Shaping a nanobody against a RelE/ParE family toxin

The surface in question is the side of a helix and the edge of the neighbouring N-terminal strand, on a RelE/ParE family toxin from a type II toxin-antitoxin system of Brevundimonas. The helix offers hydrophobic and acidic side chains, while the strand offers arginines and an exposed backbone. Our binder is a nanobody of 123 residues.

The target sequence: MRVRLSRKAQGDVRRHIDWLVERSPNAAEKTGRAIFDALSLLAEYPFSGVSIGQNQRETTVRLGHFGFVLRYEVRPDQILVLRLFHGAEDRRRR

The starting nanobody: EVQVVESGGGLVQPGGSLRLSCAASGFSESIIGVLIAWYRQAPGNQHERVAIIFASGSTEYPDSVKGRFTISRDNAKNTGYLQMNSLKSEDTAVYYCARREFDGEEATIESYWGQGTQVTVSS

The predicted pose of the binder on its target:
């Protein structure tokens, strides 16, 4: 199944990667690869994330001590990635 | 235009070995990395993924081939490999390589497939 990033998700990825590049280019590369691998797995296992209602699901991207939450929809013809949250953001949203 | 070509298939006796290659050319340059996976299909069966190597370098195999098959890649040559040892008659299939990469313009994960290479294990 095709995986596409929404404009907001693209902005999320860009913000996270840009922040890391200034601090650790190696960590930025590893993070980019981890996000790509997680998206590629969604293509094969669209329903692997936890349902959060309203046709949305979330799955975790782990990278050492940090993680991200991918929020996405499964549509008939594609998976639309809605957001990519940093783990600290998720705790603040409780 | 990205092209993916498999090679290395053939006829082999049970217990034998083969090494498949997955060469890519004409690809768009992906900064994030590339995922390579091998699938197989025998007549009357569904496609089965037999190996995957992630952009991170991690690998996964189903139980049916674990310990016998090893996926690897050479990024400088844009080539993936599948080493198949201790082959069994049930490994007889057409083997397909898939290459996945991120298309920055479309913001999508794109998949590129070869035409397949036949592996036949028969005594």

All structures and outcomes here come from computed predictions, with nothing measured. Numbering runs sequentially along each chain and follows no antibody scheme.

At the start, the binder's CDR3 pairs with the strand, its A107 and I109 making backbone hydrogen bonds to target L5 and V3. All three CDRs touch target F36 on the helix. CDR2 also hydrogen-bonds to target D37, while the binder's Y39, R49 and R100 meet target E44. Each mutant is made from the running best, initially this starting design, and compared with it.

Would F54T, S56Y and A107M together make the binder better? Probably not; the prediction is worse. In CDR2, threonine at 54 gains a hydrogen bond to target D37 but gives up the phenylalanine's contact with target L41. Tyrosine at 56 rests against target R33 and loses the serine's hydrogen bonds to D37. In CDR3, methionine keeps the contacts alanine had. The CDR2 losses are a plausible cause, but we cannot single out a mutation.

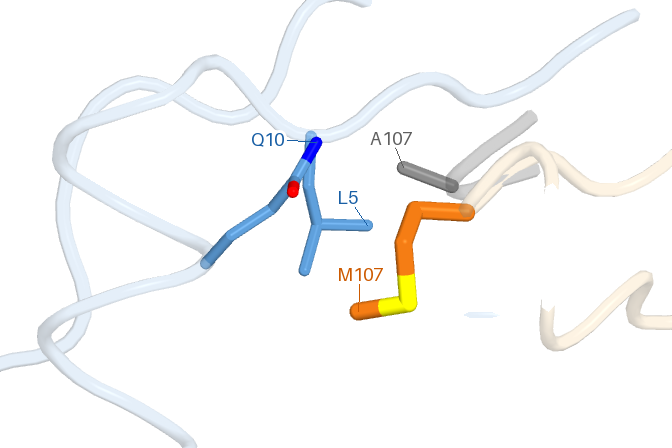
A107M beside target L5 and Q10, with the old side chain in gray, the new one in orange and target residues in blue. Each close-up shows one of several predicted models, with close polar atoms joined by dashes; only those that persist from model to model count as bonds in the text.

For binding to the target, is the A107G mutant an upgrade or a downgrade? A predicted downgrade. The backbone hydrogen bond to target L5 survives, but the contact with target Q10 disappears along with the methyl group. Glycine is also more flexible, which may make this stretch of CDR3 costlier to hold against the strand.

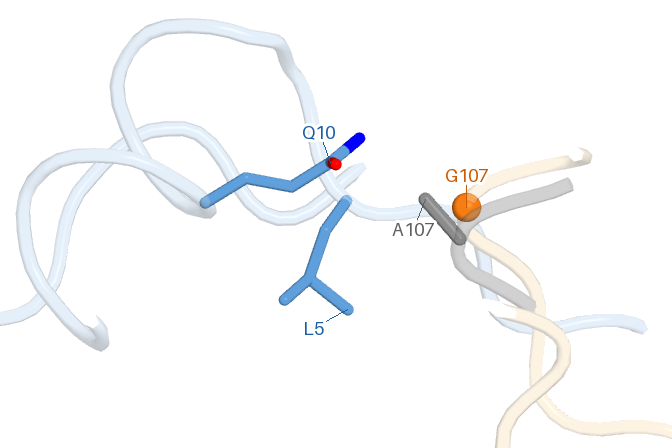
A107G with target L5 and Q10.

What does E101A, in CDR3, do to affinity for the target? It leaves predicted affinity about unchanged, and the mutation is not kept. Glutamate and alanine both merely graze target F36, so this side chain seems to contribute little. Elsewhere, binder I32 loses contact with F36 and binder E106 loses its salt bridge to target R4, at no evident cost.

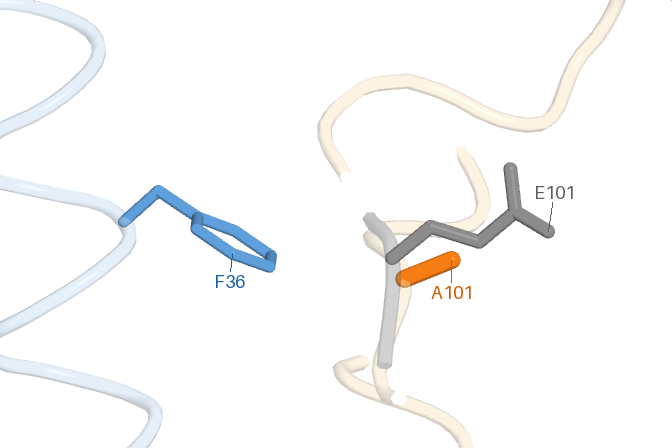
E101A with target F36.

Would the G33Y mutant bind the target better or worse than the running best? Better, by prediction, and it becomes the running best. Glycine at this CDR1 position hardly reaches target F36, whereas tyrosine lies against target G32, R33 and F36. A glycine in the target helix leaves room for a broad ring, and covering that patch probably outweighs the packing lost by binder I32, R100 and F102.

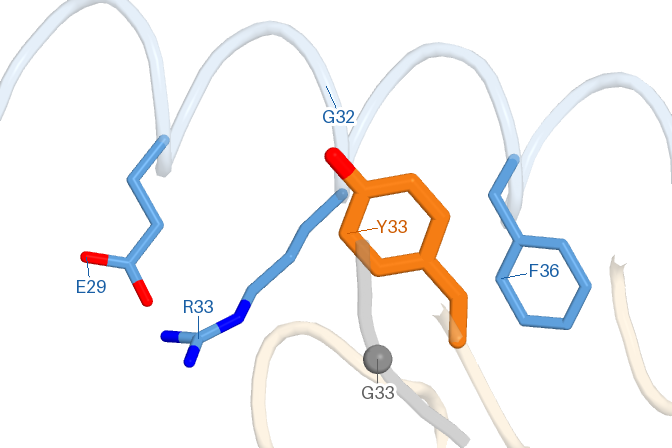
G33Y with target G32, R33 and F36.

Can you tell me whether the Y33V mutant binds more tightly or more loosely than the running best? Much more loosely, the prediction says. Valine holds none of the tyrosine's contacts with target G32, R33 and F36. Other contacts shift too, with binder V34 meeting F36 as binder L35 leaves it. Being hydrophobic is apparently not enough here, as a short, branched side chain seems unable to reach the helix.

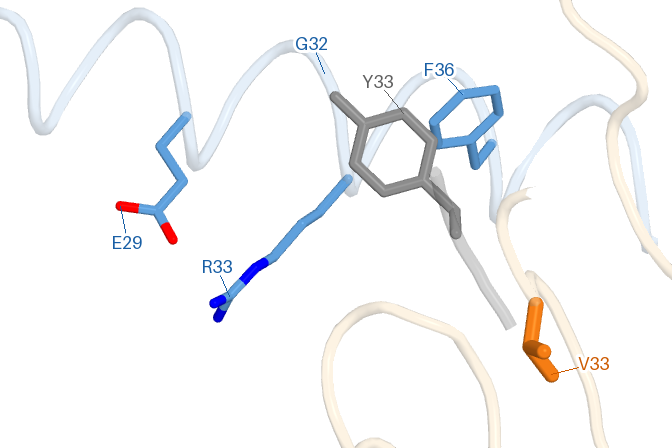
Y33V with target G32, R33 and F36.

Suppose I say R100F would impair recognition of the target. True? Not true; predicted recognition stays steady, and we keep arginine. This CDR3 position trades a salt bridge with target E44 for packing against target S40. The new contact may offset the old one, or the bridge may be dispensable because framework R49 also pairs with E44.

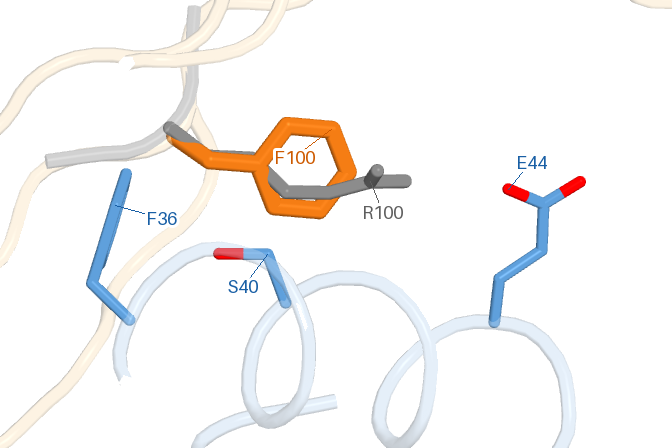
R100F with target F36, S40 and E44.

Would T108V make the binder better? Probably, yes; the prediction improves, and the mutation joins G33Y in the running best. Threonine at this CDR3 position leans on target R4, while valine touches both R2 and R4. Arginine has a hydrocarbon stem below its charged tip, so replacing a hydroxyl with a methyl plausibly gives those stems a better partner.

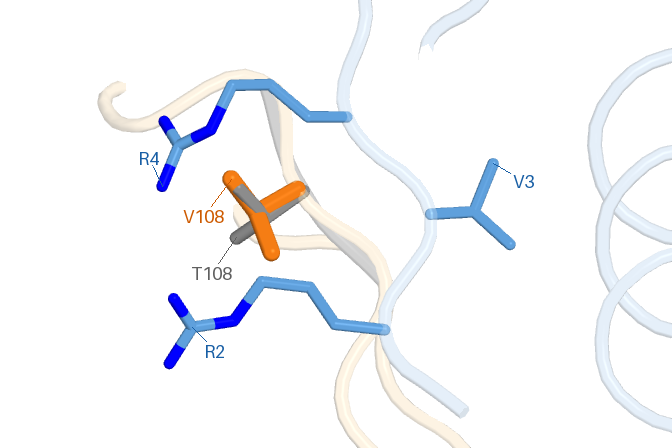
T108V with target R2, V3 and R4.

Is the Y33L mutant an upgrade or a downgrade for binding? Neither; it is computed to be a sideways move, so tyrosine stays. Leucine loses the contact with target G32 but still lies against target R33 and F36. Set beside glycine and valine, this suggests that the position needs reach and bulk more than an aromatic ring.

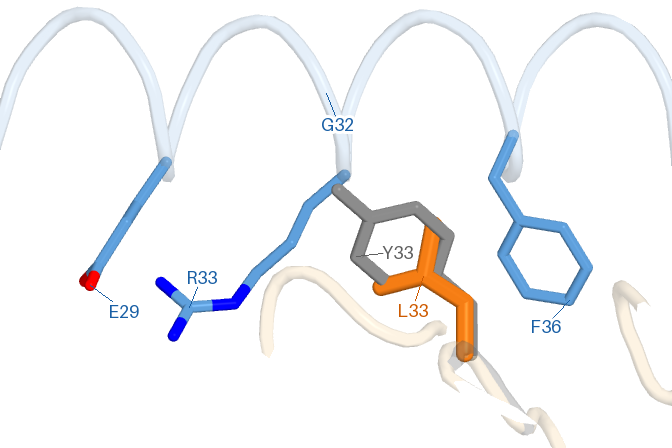
Y33L with target G32, R33 and F36.

What do Y33N, S56F and E110N together do to affinity? They lower predicted affinity sharply. The small, polar asparagine at 33 only brushes target R33 and F36. Phenylalanine at 56 reaches target K30 and L63 and keeps the backbone hydrogen bond to target D37, but loses the one from serine's hydroxyl. In CDR3, asparagine at 110 gives up the salt bridge to target R2. Any of these losses could contribute.

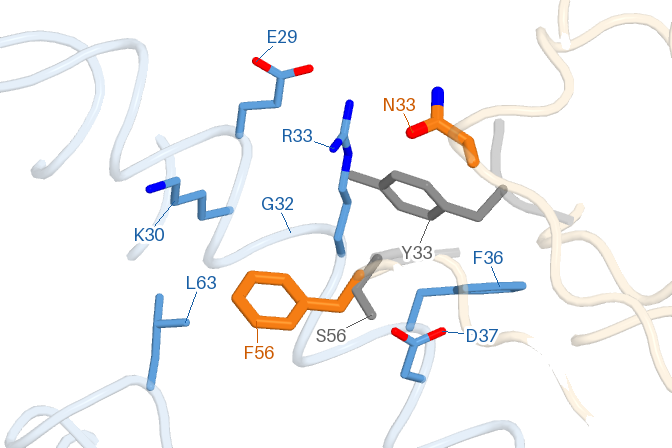
S56F and Y33N with target K30, R33, F36, D37 and L63.

Would a mutant carrying L35T, F102M and E110Q bind better or worse than the running best? Far worse, in the model. Threonine at 35 in CDR1 and methionine at 102 in CDR3 both still touch target F36, and the threonine adds a hydrogen bond to target S40. Glutamine stays against target R2 but cannot form a salt bridge. The lost charge is one suspect and poorer hydrophobic cover of F36 is another, and this mutant cannot separate them.

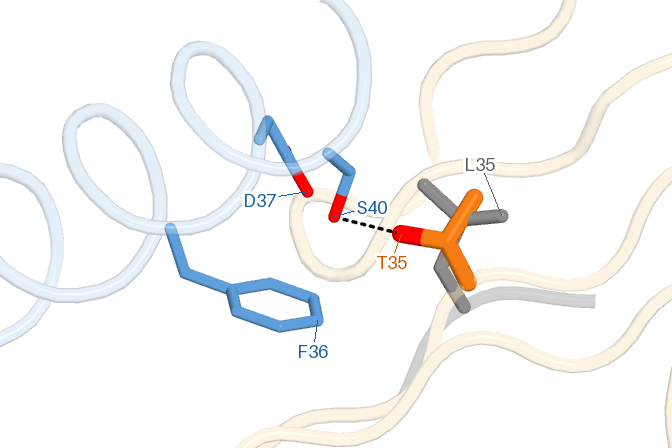
L35T with target F36, D37 and S40.

Would you say the V34M mutant binds more tightly or more loosely than the running best? More loosely, according to the prediction. Valine and methionine at this CDR1 position both make only glancing contact with target F36, so the contacts do not explain the result.

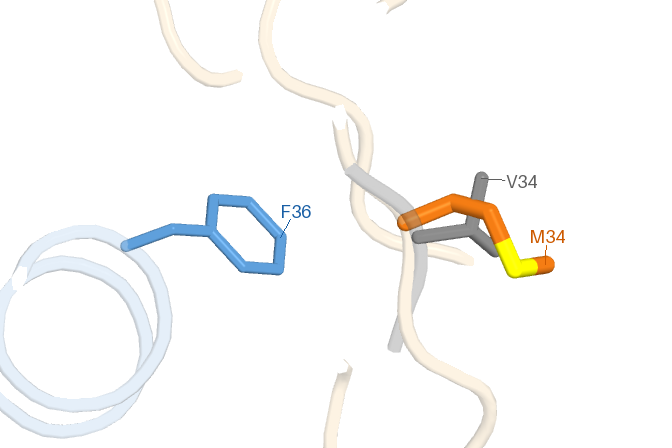
V34M with target F36.

Is it true that I109T would impair recognition of the target? True; predicted recognition suffers. Isoleucine sits between strand and helix, against target V3, F36 and L39. Threonine keeps the backbone pairing and adds a hydrogen bond to the backbone of V3, yet no longer packs against that residue. Among other shifts, binder R100 loses its salt bridge to target E44. The likely lesson is that an extra hydrogen bond does not repay lost hydrophobic packing here.

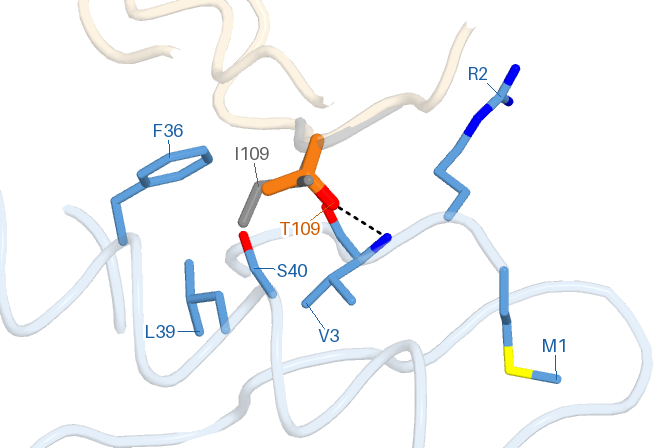
I109T with target V3, F36 and L39.

Would E110R make the binder better? Probably not; it is predicted to be far worse. Glutamate lies against target R2 and forms a salt bridge with it, while arginine finds no lasting contact. Attraction has presumably given way to repulsion, and because this mutation comes alone, it is more direct evidence that charge matters at 110.

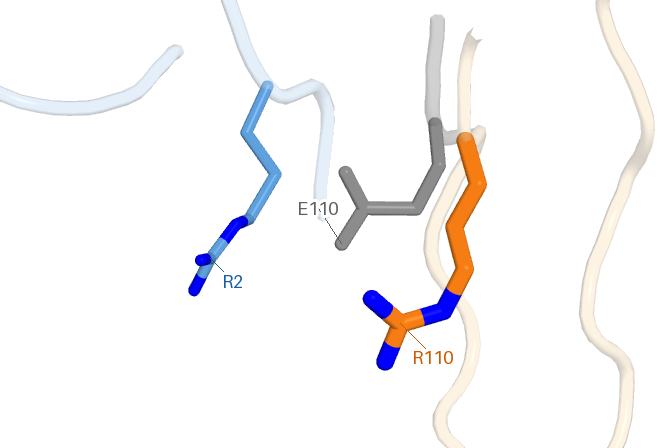
E110R with target R2.

Is the mutant combining S56T, E101A and E110D an upgrade or a downgrade? A predicted upgrade, and all three mutations pass into the running best. Threonine keeps the serine's hydrogen bonds to target D37 and adds packing against target R33 and A34. Aspartate preserves the salt bridge to target R2, though with less packing, and position 101 remains at the margin. Binder L35 and R100 also gain contacts with target S40. The polar pairings survive while the fit seems to improve, but the credit belongs to the combination.

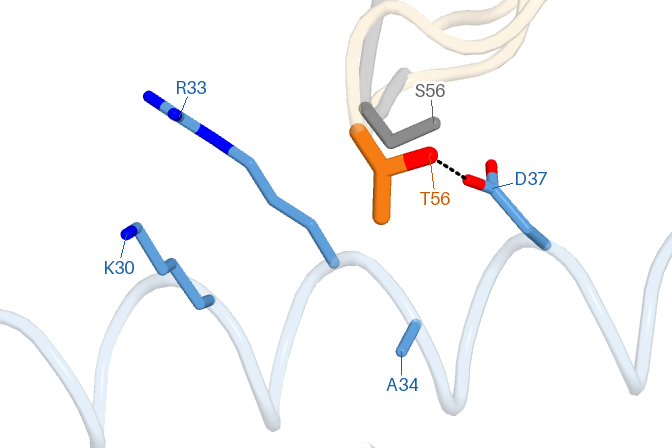
S56T with target R33, A34 and D37.

What do Y33Q, A55D and R100L together do to affinity? They lower predicted affinity greatly. The mutant cannot be placed reliably on the target, so we can reason only from the old contacts. Tyrosine covers the patch beside target F36, and arginine engages target S40, A43 and E44. Alanine at 55 in CDR2 sits against target R33 and F36 with its backbone bonded to target D37, so an aspartate there might crowd the helix and repel that acid. Each mutation's share is unknown.

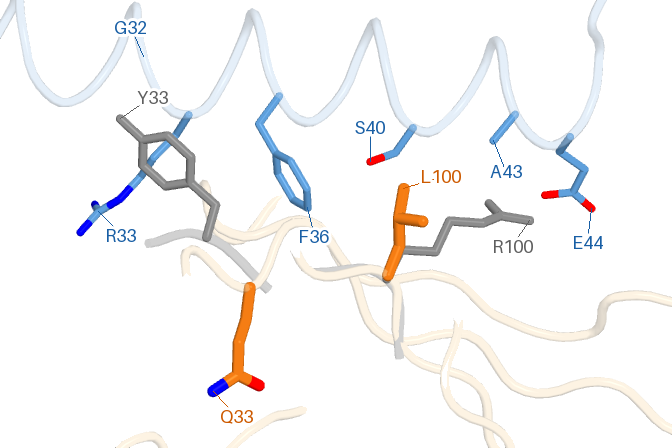
R100L and Y33Q laid onto the earlier design's pose, with target R33, F36, S40 and E44.

Would the T56S mutant bind better or worse than the running best? Neither; it is modelled as about the same, and threonine stays. Serine loses the packing against target R33 and A34 but retains the hydrogen bonds to target D37, which suggests that the hydroxyl matters more than the methyl. It also warns us against crediting the earlier combined gain to S56T alone.

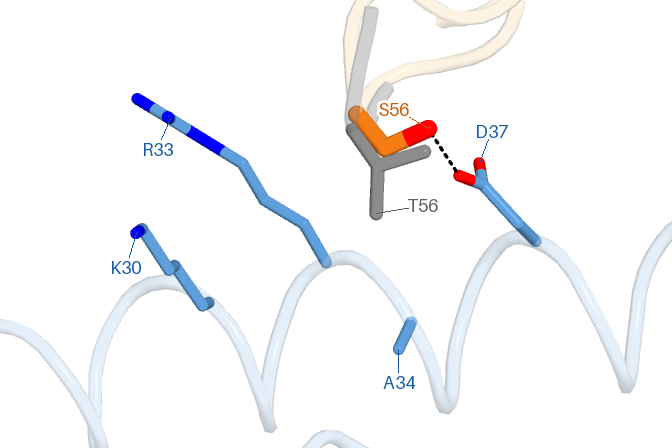
T56S with target R33, A34 and D37.

Can you tell me whether the mutant with R100L, F102M and I109E binds more tightly or more loosely than the running best? Far more loosely, by prediction, and no dependable bound structure emerges. Leucine cannot make arginine's salt bridge to target E44, and methionine replaces a ring that rests on target F36. Glutamate at 109 would bring a charge among target V3, F36 and L39. That looks costly given the result with threonine, though the mutations are not tested apart.

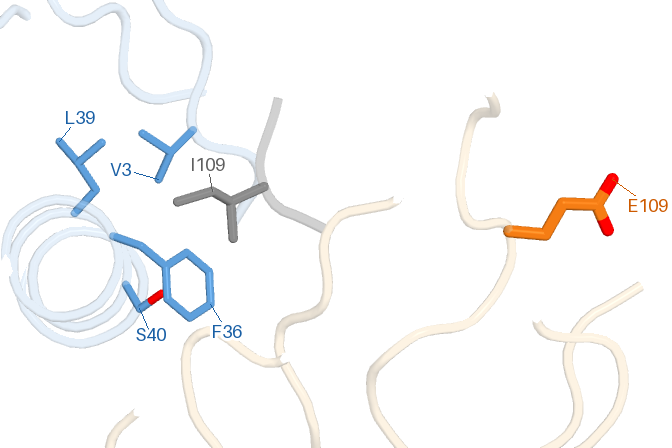
I109E laid onto the earlier design's pose, with target V3, F36 and L39.

The best design overall carries G33Y, S56T, E101A, T108V and E110D. It is predicted to bind far better than the starting nanobody, and its interface is modelled with confidence.

Its sequence: EVQVVESGGGLVQPGGSLRLSCAASGFSESIIYVLIAWYRQAPGNQHERVAIIFATGSTEYPDSVKGRFTISRDNAKNTGYLQMNSLKSEDTAVYYCARRAFDGEEAVIDSYWGQGTQVTVSS

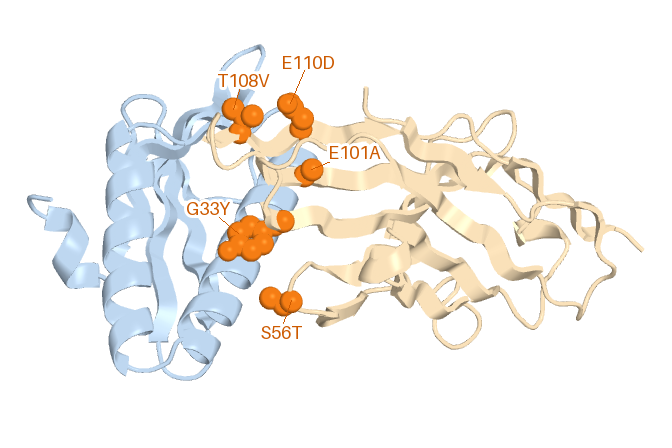
The whole final complex, with the target in pale blue, the binder in pale orange and side chains that differ from the start as orange spheres.

So what does this target want from a binder? The predictions favor hydrophobic cover around target F36, supplied here by binder Y33, L35, A55, F102 and I109. Position 33 needs a side chain with reach, such as tyrosine or leucine, and 109 does best with its nonpolar isoleucine. Along the target strand, they favor backbone pairing through binder 107 and 109, alanine over glycine at 107, valine at 108 against the arginines, and an acid at 110 facing target R2.

On the helix, they favor serine or threonine at binder 56 to hydrogen-bond with target D37, beside a retained F54. Binder Y39, R49 and R100 meet target E44, although phenylalanine is tolerated at 100 and the two framework positions are untested.

The predictions argue against glycine or valine at binder 33, methionine at 34, glycine at 107, a polar residue at 109 and a positive charge at 110. Aromatic residues at 56, an acid at 55 and neutral amides at 33 or 110 also deserve caution, though the evidence against them comes only from combined mutations.